Substitutions in an antibody Fv modelled against a putative pterin-4-alpha-carbinolamine dehydratase

The starting design was an antibody Fv positioned across several strands and adjoining loops of the putative pterin-4-alpha-carbinolamine dehydratase from Halorhodospira halophila. All structures and binding effects were computed, not measured.

Target sequence: MSLTDKTCVPCQGGVAPMDRQQAEQMLVQVPEWSLDTDARMIYRRFKFRNFIDALSFVNRVTEVAEAEDHHPDILLGYGYAEVRIQTHKIEGLHENDFILAAKVDALGA

Starting design: VH: QVQLQESGAGLVKPSETLSLTCGVAGGSISGYPWSWIRQPPGKGLEWIGEISVFGLTMYNPSLKSRVTISVDTSKSQFSLKLSSVTAADTAVYYCARALPEYGGDDGLAYWGQGTLVTVSS VL: DIQMTQSPSILSASVGDRVTITCRASQSISNFLAWYQQKPGKAPTLVIYDATSRQSGVPSRFSGTESGTEFTLTISSLQPDDFATYYCQQDYTNRSTFGQGTKLEIK

Structure prediction before any mutation:
Amino acid sequence: MSLTDKTCVPCQGGVAPMDRQQAEQMLVQVPEWSLDTDARMIYRRFKFRNFIDALSFVNRVTEVAEAEDHHPDILLGYGYAEVRIQTHKIEGLHENDFILAAKVDALGA
Amino acid sequence: QVQLQESGAGLVKPSETLSLTCGVAGGSISGYPWSWIRQPPGKGLEWIGEISVFGLTMYNPSLKSRVTISVDTSKSQFSLKLSSVTAADTAVYYCARALPEYGGDDGLAYWGQGTLVTVSS
Amino acid sequence: DIQMTQSPSILSASVGDRVTITCRASQSISNFLAWYQQKPGKAPTLVIYDATSRQSGVPSRFSGTESGTEFTLTISSLQPDDFATYYCQQDYTNRSTFGQGTKLEIK
Repeated sequence: MSLTDKTCVPCQGGVAPMDRQQAEQMLVQVPEWSLDTDARMIYRRFKFRNFIDALSFVNRVTEVAEAEDHHPDILLGYGYAEVRIQTHKIEGLHENDFILAAKVDALGA
Repeated sequence: QVQLQESGAGLVKPSETLSLTCGVAGGSISGYPWSWIRQPPGKGLEWIGEISVFGLTMYNPSLKSRVTISVDTSKSQFSLKLSSVTAADTAVYYCARALPEYGGDDGLAYWGQGTLVTVSS
Repeated sequence: DIQMTQSPSILSASVGDRVTITCRASQSISNFLAWYQQKPGKAPTLVIYDATSRQSGVPSRFSGTESGTEFTLTISSLQPDDFATYYCQQDYTNRSTFGQGTKLEIK
């Protein structure tokens, strides 16, 4: 079952975040994404010819995030949007983060 | 004009860690992405990775388990560490900075001179 | 990974010739394609960025084109200084890749 076939679930406080090995295994399914130094966040930069196309992409990401009730941080600049995903409640990574990443990737395809 | 200069040991033993620094003069290190590229003797260019203005790294998948790129703003330097080297890692290593105006990563406009690192027993 | 395939591997030409070097991407990379010139023992220098834009200081005889996943570098009237190895690079994805290079030699 691919990540895009799954739906994000409410994450309870007190759940342990993924360790680096678990996060690295999940990254195999979203290989364009990178892991930060502390293995607490994944991120991907998407590139566009101009600011308007980048904003249009951000709006599409917003629709996916609202549908999943799981929300990224997004940096919008001229010609790019960088999507950063983590689960703030557990201060680290959860399967939801990778589900959202996979659905965001489907928008850029 | 910004000027880049690679430095570090030119000879590294197999299984050890290759460590290079790139000094940045004539401009700010903050606010720009920085890249490392290598070229084995007689061969083509290979992208190693980059570090963004926010300290986020992106690495060549074939190297990523062995690569660390970092920035030291107080020294106006950024660095490359490549662990567990073999003879296949023998190359000229370049540091570079992209043009900032087109998504921050378009085209590598500034390059260091390059430094040869030989991996040998 | 996006593979960048350059052709030809070696191109022999004379001063004054019009030459074209081709770089083909394995998938769409929009216009995120750069061309570099490298002379022996020297660092590469940026020639073209964003597929078609000349870098500052690059002579107007250099031009780039894009058509789908095919990109070209053209030198309209080859000068002695232009004999070098040329590389394309995509940086559309977070895993930038270079073409394998085209050596432009004097005939």

Residues were numbered sequentially along each chain, not by an antibody scheme, and antibody residues were labelled heavy or light. In CDR-H2, heavy Phe54 rested against target Leu75, heavy Leu56 lay among target Met41, Tyr43 and Arg84, and the heavy Thr57 backbone hydrogen-bonded to target Tyr43. Heavy Asp105 formed salt bridges with target Arg45 and Lys47. Light Asp91 also paired with that lysine, while light Phe32 covered target Lys47 and Phe48. Light Ser30, Asn31 and Glu66 surrounded target Arg49, and light Arg95 hydrogen-bonded to the backbone of target Pro31. Each candidate was compared with its parent, the best design at that point.

1. Light F32V and D91E together were predicted to make the antibody bind about as well as before. In CDR-L1, the smaller valine kept contact with target Lys47 but no longer reached Phe48. In CDR-L3, light Glu91 retained its backbone hydrogen bond to target Lys47 but lost the salt bridge. New contacts elsewhere, including a backbone hydrogen bond between heavy Gly104 and target Tyr78, may have compensated. Neither substitution was kept.

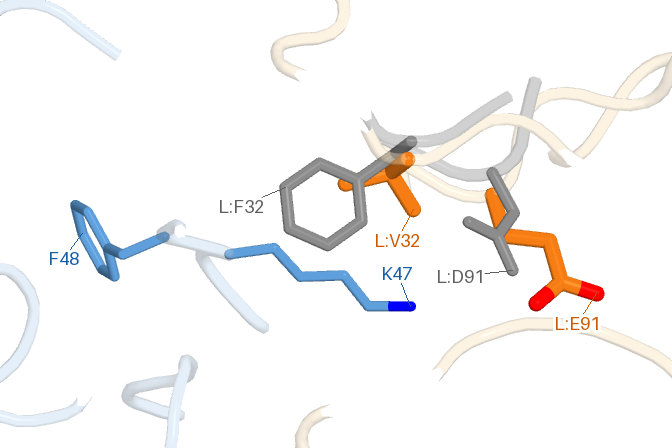
Light F32V and D91E beside target Lys47 and Phe48, with old side chains in gray, new ones in orange and target residues in blue. The close-ups each come from a single predicted structure, whose polar contacts are dashed; the text follows the consensus of the predictions, so the two can differ.

2. The light Y92F candidate was modelled as about as good a binder as the parent. This CDR-L3 ring only grazed target Lys47, and without its hydroxyl it also brushed target Ala109. The hydroxyl therefore appeared to contribute little, and the starting design remained the parent.

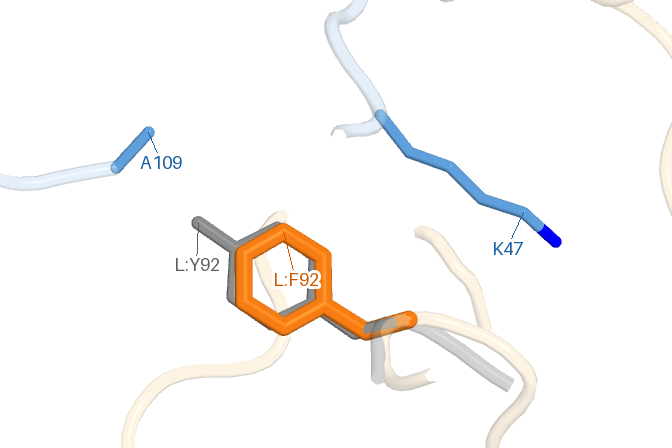
Light Y92F with target Lys47 and Ala109.

3. With heavy V53F, M58Y and G104R, predicted target engagement improved over the parent. Heavy Met58 in CDR-H2 had only skimmed target Ser34 and Tyr43. The tyrosine lay against target Tyr43 and Arg45 and hydrogen-bonded to Glu82 and the Arg45 backbone, suggesting that a ring with a polar tip suited these partly aromatic, partly charged strands. Heavy Arg104 in CDR-H3 reached target Tyr78, whereas heavy Phe53 made no stable contact. Heavy Glu50 and light Asn94 also engaged target Arg45. The gain could not be assigned to one substitution, and all three were carried forward.

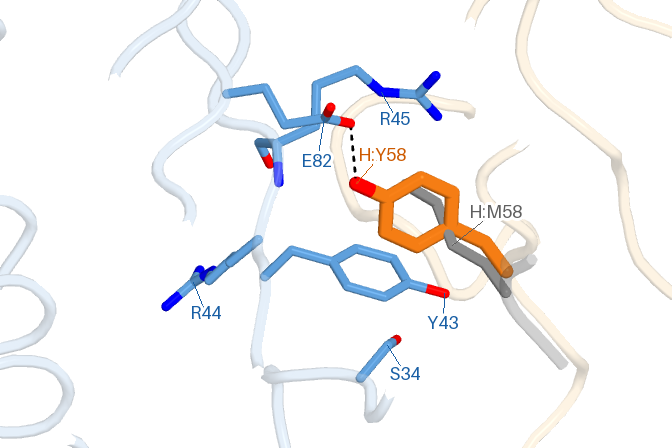
Heavy M58Y with target Ser34, Tyr43, Arg44, Arg45 and Glu82.

4. Heavy P33D and light R54L were predicted to leave binding essentially unchanged. Heavy Pro33 in CDR-H1 had made no lasting contact, and the aspartate formed a salt bridge with target Arg45. Light position 54, in CDR-L2, stayed off the interface. The new ion pair may have been offset elsewhere, since light Asp1 approached the like-charged target Glu32 and light Tyr92 lost its contact with target Lys47. The parent was retained.

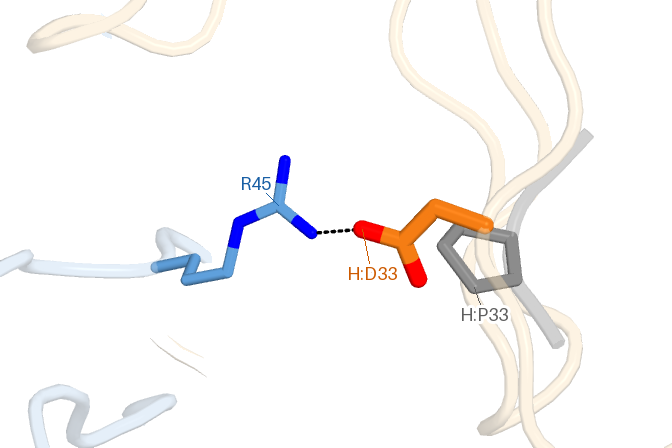
Heavy P33D with target Arg45.

5. The heavy R104G candidate matched the parent in predicted binding. Restoring glycine removed the side-chain contact with target Tyr78, but heavy Tyr102 and the heavy Gly103 backbone engaged that residue instead. The arginine thus seemed dispensable here, pointing to heavy M58Y or V53F as the source of the earlier gain. The reversion was not adopted.

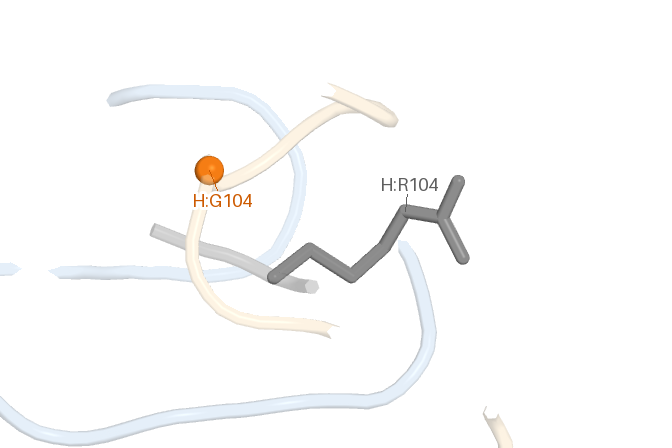
Heavy R104G, with the parent laid onto the new pose and no target residue near enough to be drawn.

6. With heavy L56M and light Y92W, computed target engagement fell below that of the parent. The methionine kept the leucine's contacts with target Met41, Tyr43 and Arg84 and added Glu82. The tryptophan kept target Lys47 and added Phe48. These broader contacts did not explain the decline, which could not be traced to either substitution alone. Both were discarded.

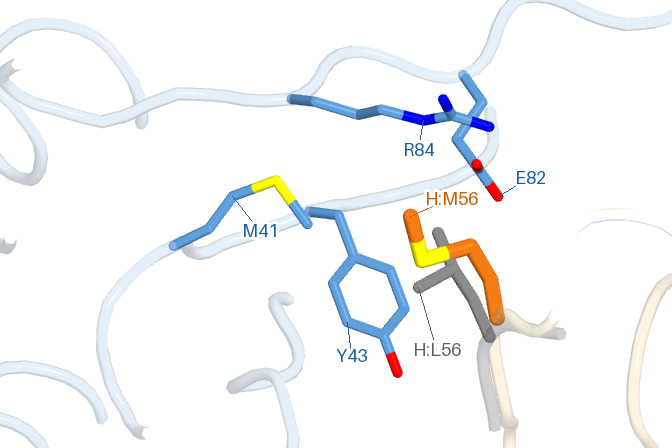
Heavy L56M with target Met41, Tyr43, Glu82 and Arg84.

7. Heavy G103W was predicted to make no real difference to binding. The indole settled against target Tyr80, which the glycine had scarcely reached, while neighbouring heavy Arg104 shifted from target Tyr78 to Lys47. CDR-H3 apparently accommodated the bulk by exchanging contacts, and the glycine was kept.

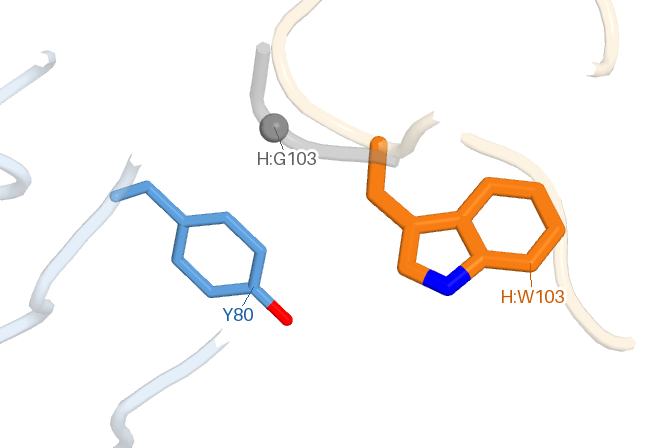
Heavy G103W with target Tyr80.

8. The heavy L56N candidate was a worse predicted binder than the parent. Asparagine stayed against target Tyr43 and hydrogen-bonded to Glu82, but gave up target Met41 and Arg84. A polar amide is costly to remove from water, and the new hydrogen bond may not have made up for the leucine's nonpolar fit. Leucine was retained.

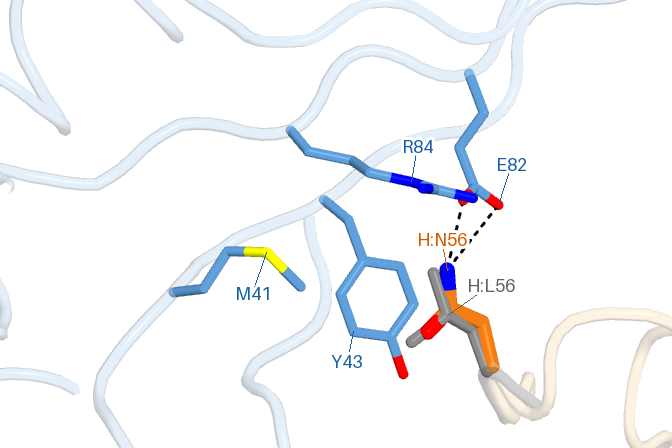
Heavy L56N with target Met41, Tyr43, Glu82 and Arg84.

9. With heavy R104T, modelled target engagement was comparable to the parent's. The short threonine lost the contact with target Tyr78 and found no steady replacement. Elsewhere, heavy Glu101 hydrogen-bonded to target Tyr80, and heavy Phe53 took over target Leu75 from heavy Phe54. The substitution was not carried forward.

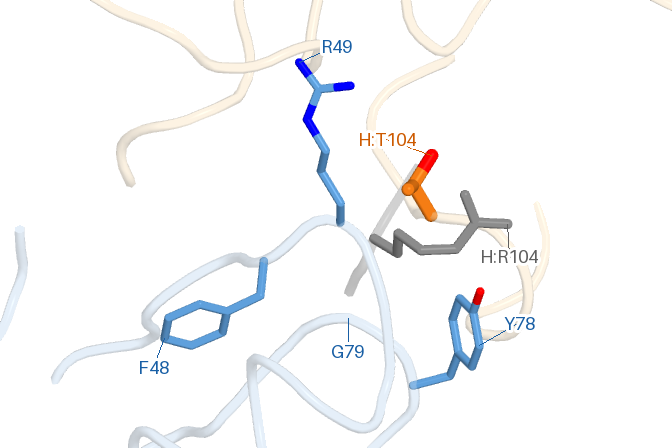
Heavy R104T with target Phe48, Arg49, Tyr78 and Gly79.

10. Heavy R104E was predicted to leave the antibody binding much as before. Glutamate lay against target Tyr78 as arginine had. Tolerance of a charge reversal suggested that this parent did not depend on a positive charge at heavy position 104. Candidate 3 remained the parent.

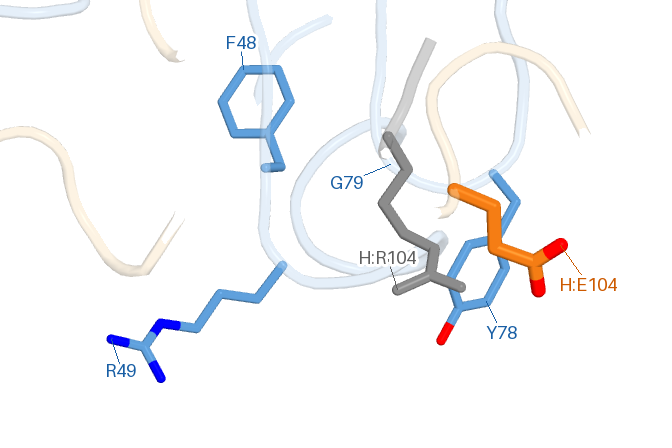
Heavy R104E with target Phe48, Arg49, Tyr78 and Gly79.

11. The candidate carrying heavy P33D and G107A was a better predicted binder than the parent. Heavy Asp33 again formed a salt bridge with target Arg45, now joined by heavy Asp106. Heavy position 107 made no steady contact as either glycine or alanine. Because heavy P33D had brought no net gain in candidate 4, the alanine may have helped by restricting CDR-H3 flexibility, although it was not tested alone. Both substitutions were carried forward.

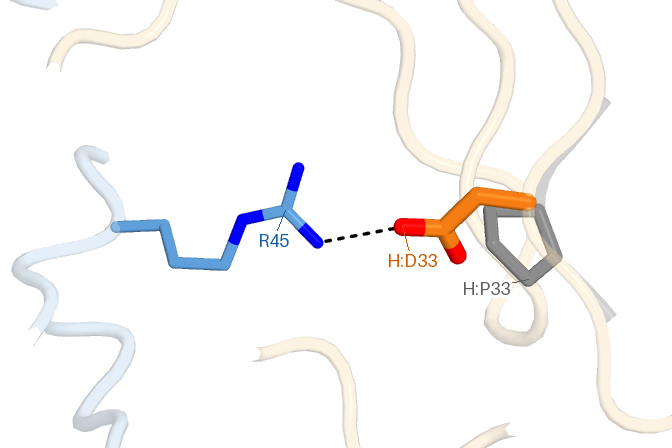
Heavy P33D with target Arg45.

12. With light R54L alone, computed target engagement stayed close to that of the new parent. Neither arginine nor leucine made a lasting contact from this CDR-L2 position, so its charge seemed to matter little to the interface. The arginine was kept.

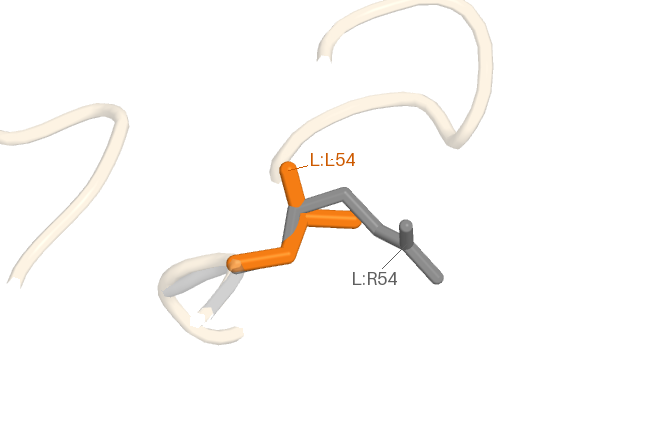
Light R54L, with no target residue near enough to be drawn.

13. Light N31I and D91Q were predicted to have little effect on binding. Isoleucine leaned on target Arg49 as asparagine had, and glutamine preserved the hydrogen bond to target Lys47, which came from the antibody backbone. Light Ser30 and Glu66 lost their polar links to target Arg49, suggesting that those links were not essential. The parent was unchanged.

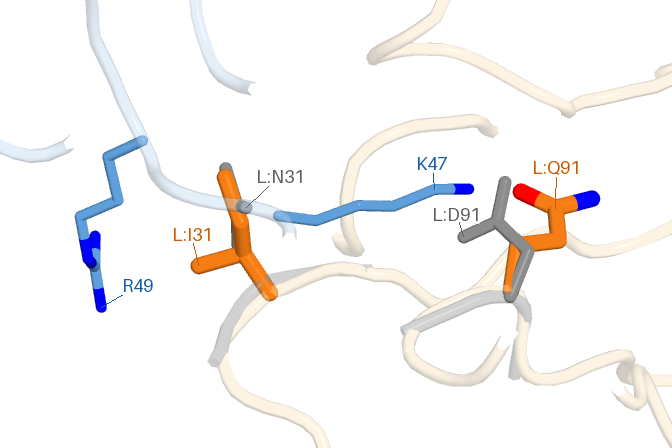
Light D91Q and N31I with target Lys47 and Arg49.

14. The candidate combining heavy L56V, heavy R104M and light S30D was modelled as a poorer binder than the parent. In this parent, heavy Arg104 lay along target Arg49, Tyr78 and Gly79, hydrogen-bonded to the backbones of target Phe48 and Arg49, and bonded to target Lys47 through its own backbone. Methionine, whose side chain cannot donate such bonds, touched only target Tyr80. Heavy Val56 still met target Tyr43, and light Asp30 replaced a hydrogen bond to target Arg49 with a salt bridge. Loss of the arginine network was a plausible cause but was not isolated. None of the substitutions was kept.

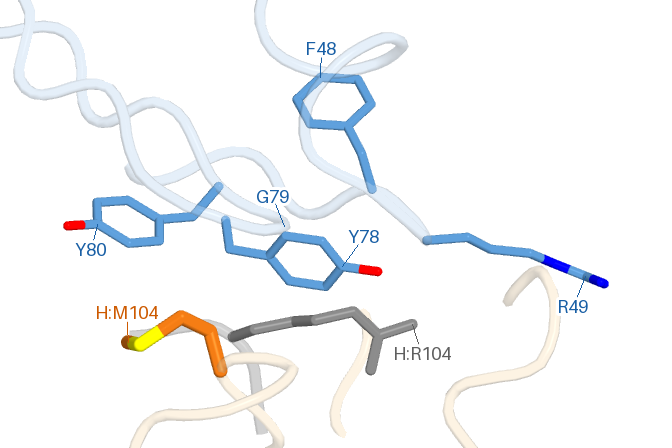
Heavy R104M with target Phe48, Arg49, Tyr78, Gly79 and Tyr80.

15. With heavy Y102N and light Y92F, predicted target engagement resembled the parent's. Heavy position 102 remained at the fringe of target Tyr78 and Tyr80, and light Phe92 preserved the ring contact with target Lys47. Neither the heavy-chain ring nor the light-chain hydroxyl seemed necessary, and the parent was retained.

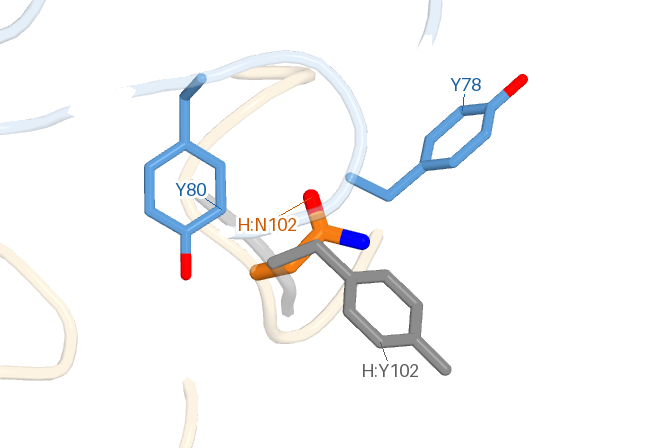
Heavy Y102N with target Tyr78 and Tyr80.

16. Heavy R104M and light S30Y were predicted to make the antibody bind less well. Methionine touched target Gly79 and Tyr80 but lost the hydrogen bonds to target Lys47, Phe48 and Arg49. Light Tyr30 rested against target Arg49 without the serine's hydrogen bond. Heavy Asp33 and Asp106 also lost their salt bridges to target Arg45, although heavy Asp105 gained one. As in candidate 14, the change at heavy position 104 could not be separated from that at light position 30. Both substitutions were dropped.

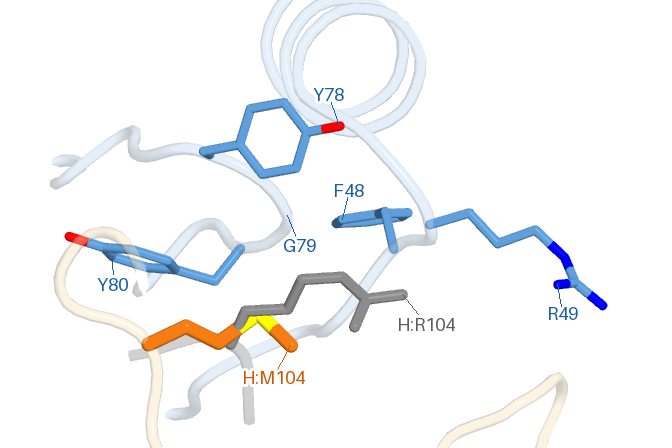
Heavy R104M with target Phe48, Arg49, Tyr78, Gly79 and Tyr80.

17. The candidate with heavy L56F, heavy G103R and light R95K was a weaker computed binder than the parent. Heavy Phe56 spread over target Met41, Tyr43, Glu82 and Arg84, where this parent's leucine met only Tyr43. Heavy Arg103 stayed peripheral, near target Tyr78. Light Lys95 lost both the hydrogen bond to the target Pro31 backbone and the contact with Glu32. That loss or a poorly fitting ring at heavy position 56 could have contributed, and the candidate was set aside.

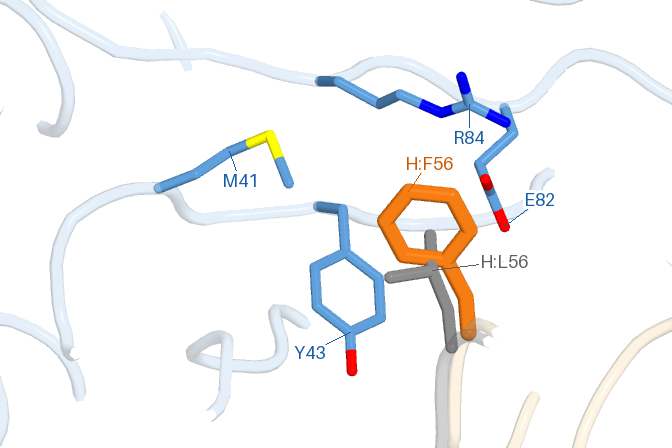
Heavy L56F with target Met41, Tyr43, Glu82 and Arg84.

18. With heavy F54T, predicted target engagement rose above that of the parent. Phenylalanine had rested on target Leu75, whereas threonine only skirted target Arg45, Leu75, Glu82 and Arg84. Heavy Phe53 now lay against target Leu75 and Tyr80, and heavy Ser52 hydrogen-bonded to target Arg45, which lost its salt bridges with heavy Glu50 and Asp106. The smaller side chain probably let its CDR-H2 neighbours seat more closely. The substitution was kept.

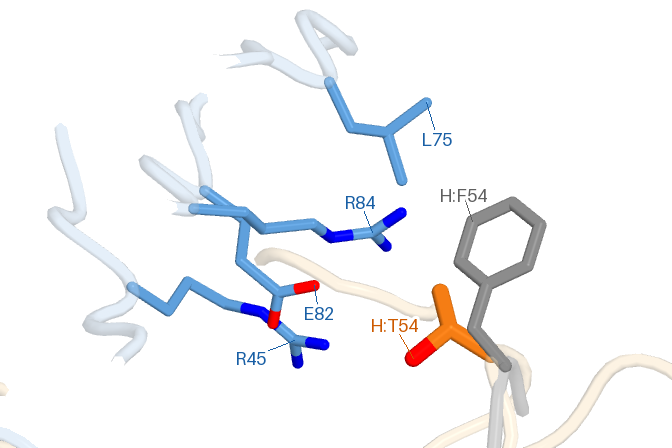
Heavy F54T with target Arg45, Leu75, Glu82 and Arg84.

Candidate 18 was the best design overall, with far better predicted binding than the starting design and a confidently modelled interface. It carried heavy P33D, V53F, F54T, M58Y, G104R and G107A, with the light chain unchanged.

Final design: VH: QVQLQESGAGLVKPSETLSLTCGVAGGSISGYDWSWIRQPPGKGLEWIGEISFTGLTYYNPSLKSRVTISVDTSKSQFSLKLSSVTAADTAVYYCARALPEYGRDDALAYWGQGTLVTVSS VL: DIQMTQSPSILSASVGDRVTITCRASQSISNFLAWYQQKPGKAPTLVIYDATSRQSGVPSRFSGTESGTEFTLTISSLQPDDFATYYCQQDYTNRSTFGQGTKLEIK

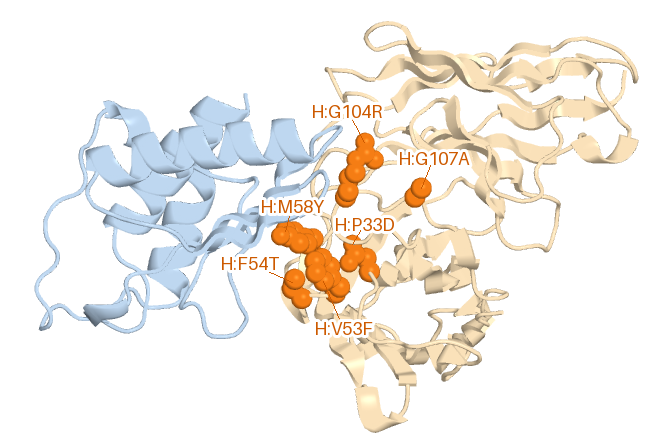
The final complex, with the target in pale blue, the antibody in pale orange and side chains that differ from the starting design as orange spheres.

On the target's strands, the predictions favored a CDR-H2 with tyrosine at heavy position 58 against target Tyr43, Arg45 and Glu82, and phenylalanine at heavy 53 over target Leu75 and Tyr80. A small threonine was preferred to a second ring at heavy 54, the only gain traced to a single substitution. Target Arg45 was further met by heavy Ser52 and the acidic heavy Asp33, the latter favored in combination with heavy Ala107. Along target Lys47 to Arg49, the preferred design supplied an acid at heavy 106, aromatic rings at light 32 and 92, and hydrogen bonds from heavy Arg104.

The predictions also favored keeping leucine at heavy 56, since every candidate with a polar, smaller, longer or aromatic replacement fared worse, although only asparagine was tested alone. Heavy Arg104 was replaceable in an earlier parent, but seemed best retained once it bonded to the target backbone. Substitutions at light Ser30 and Arg95 occurred only in unfavorable combinations, a tentative reason to avoid them. Added bulk or an extra salt bridge was not by itself enough to improve predicted binding.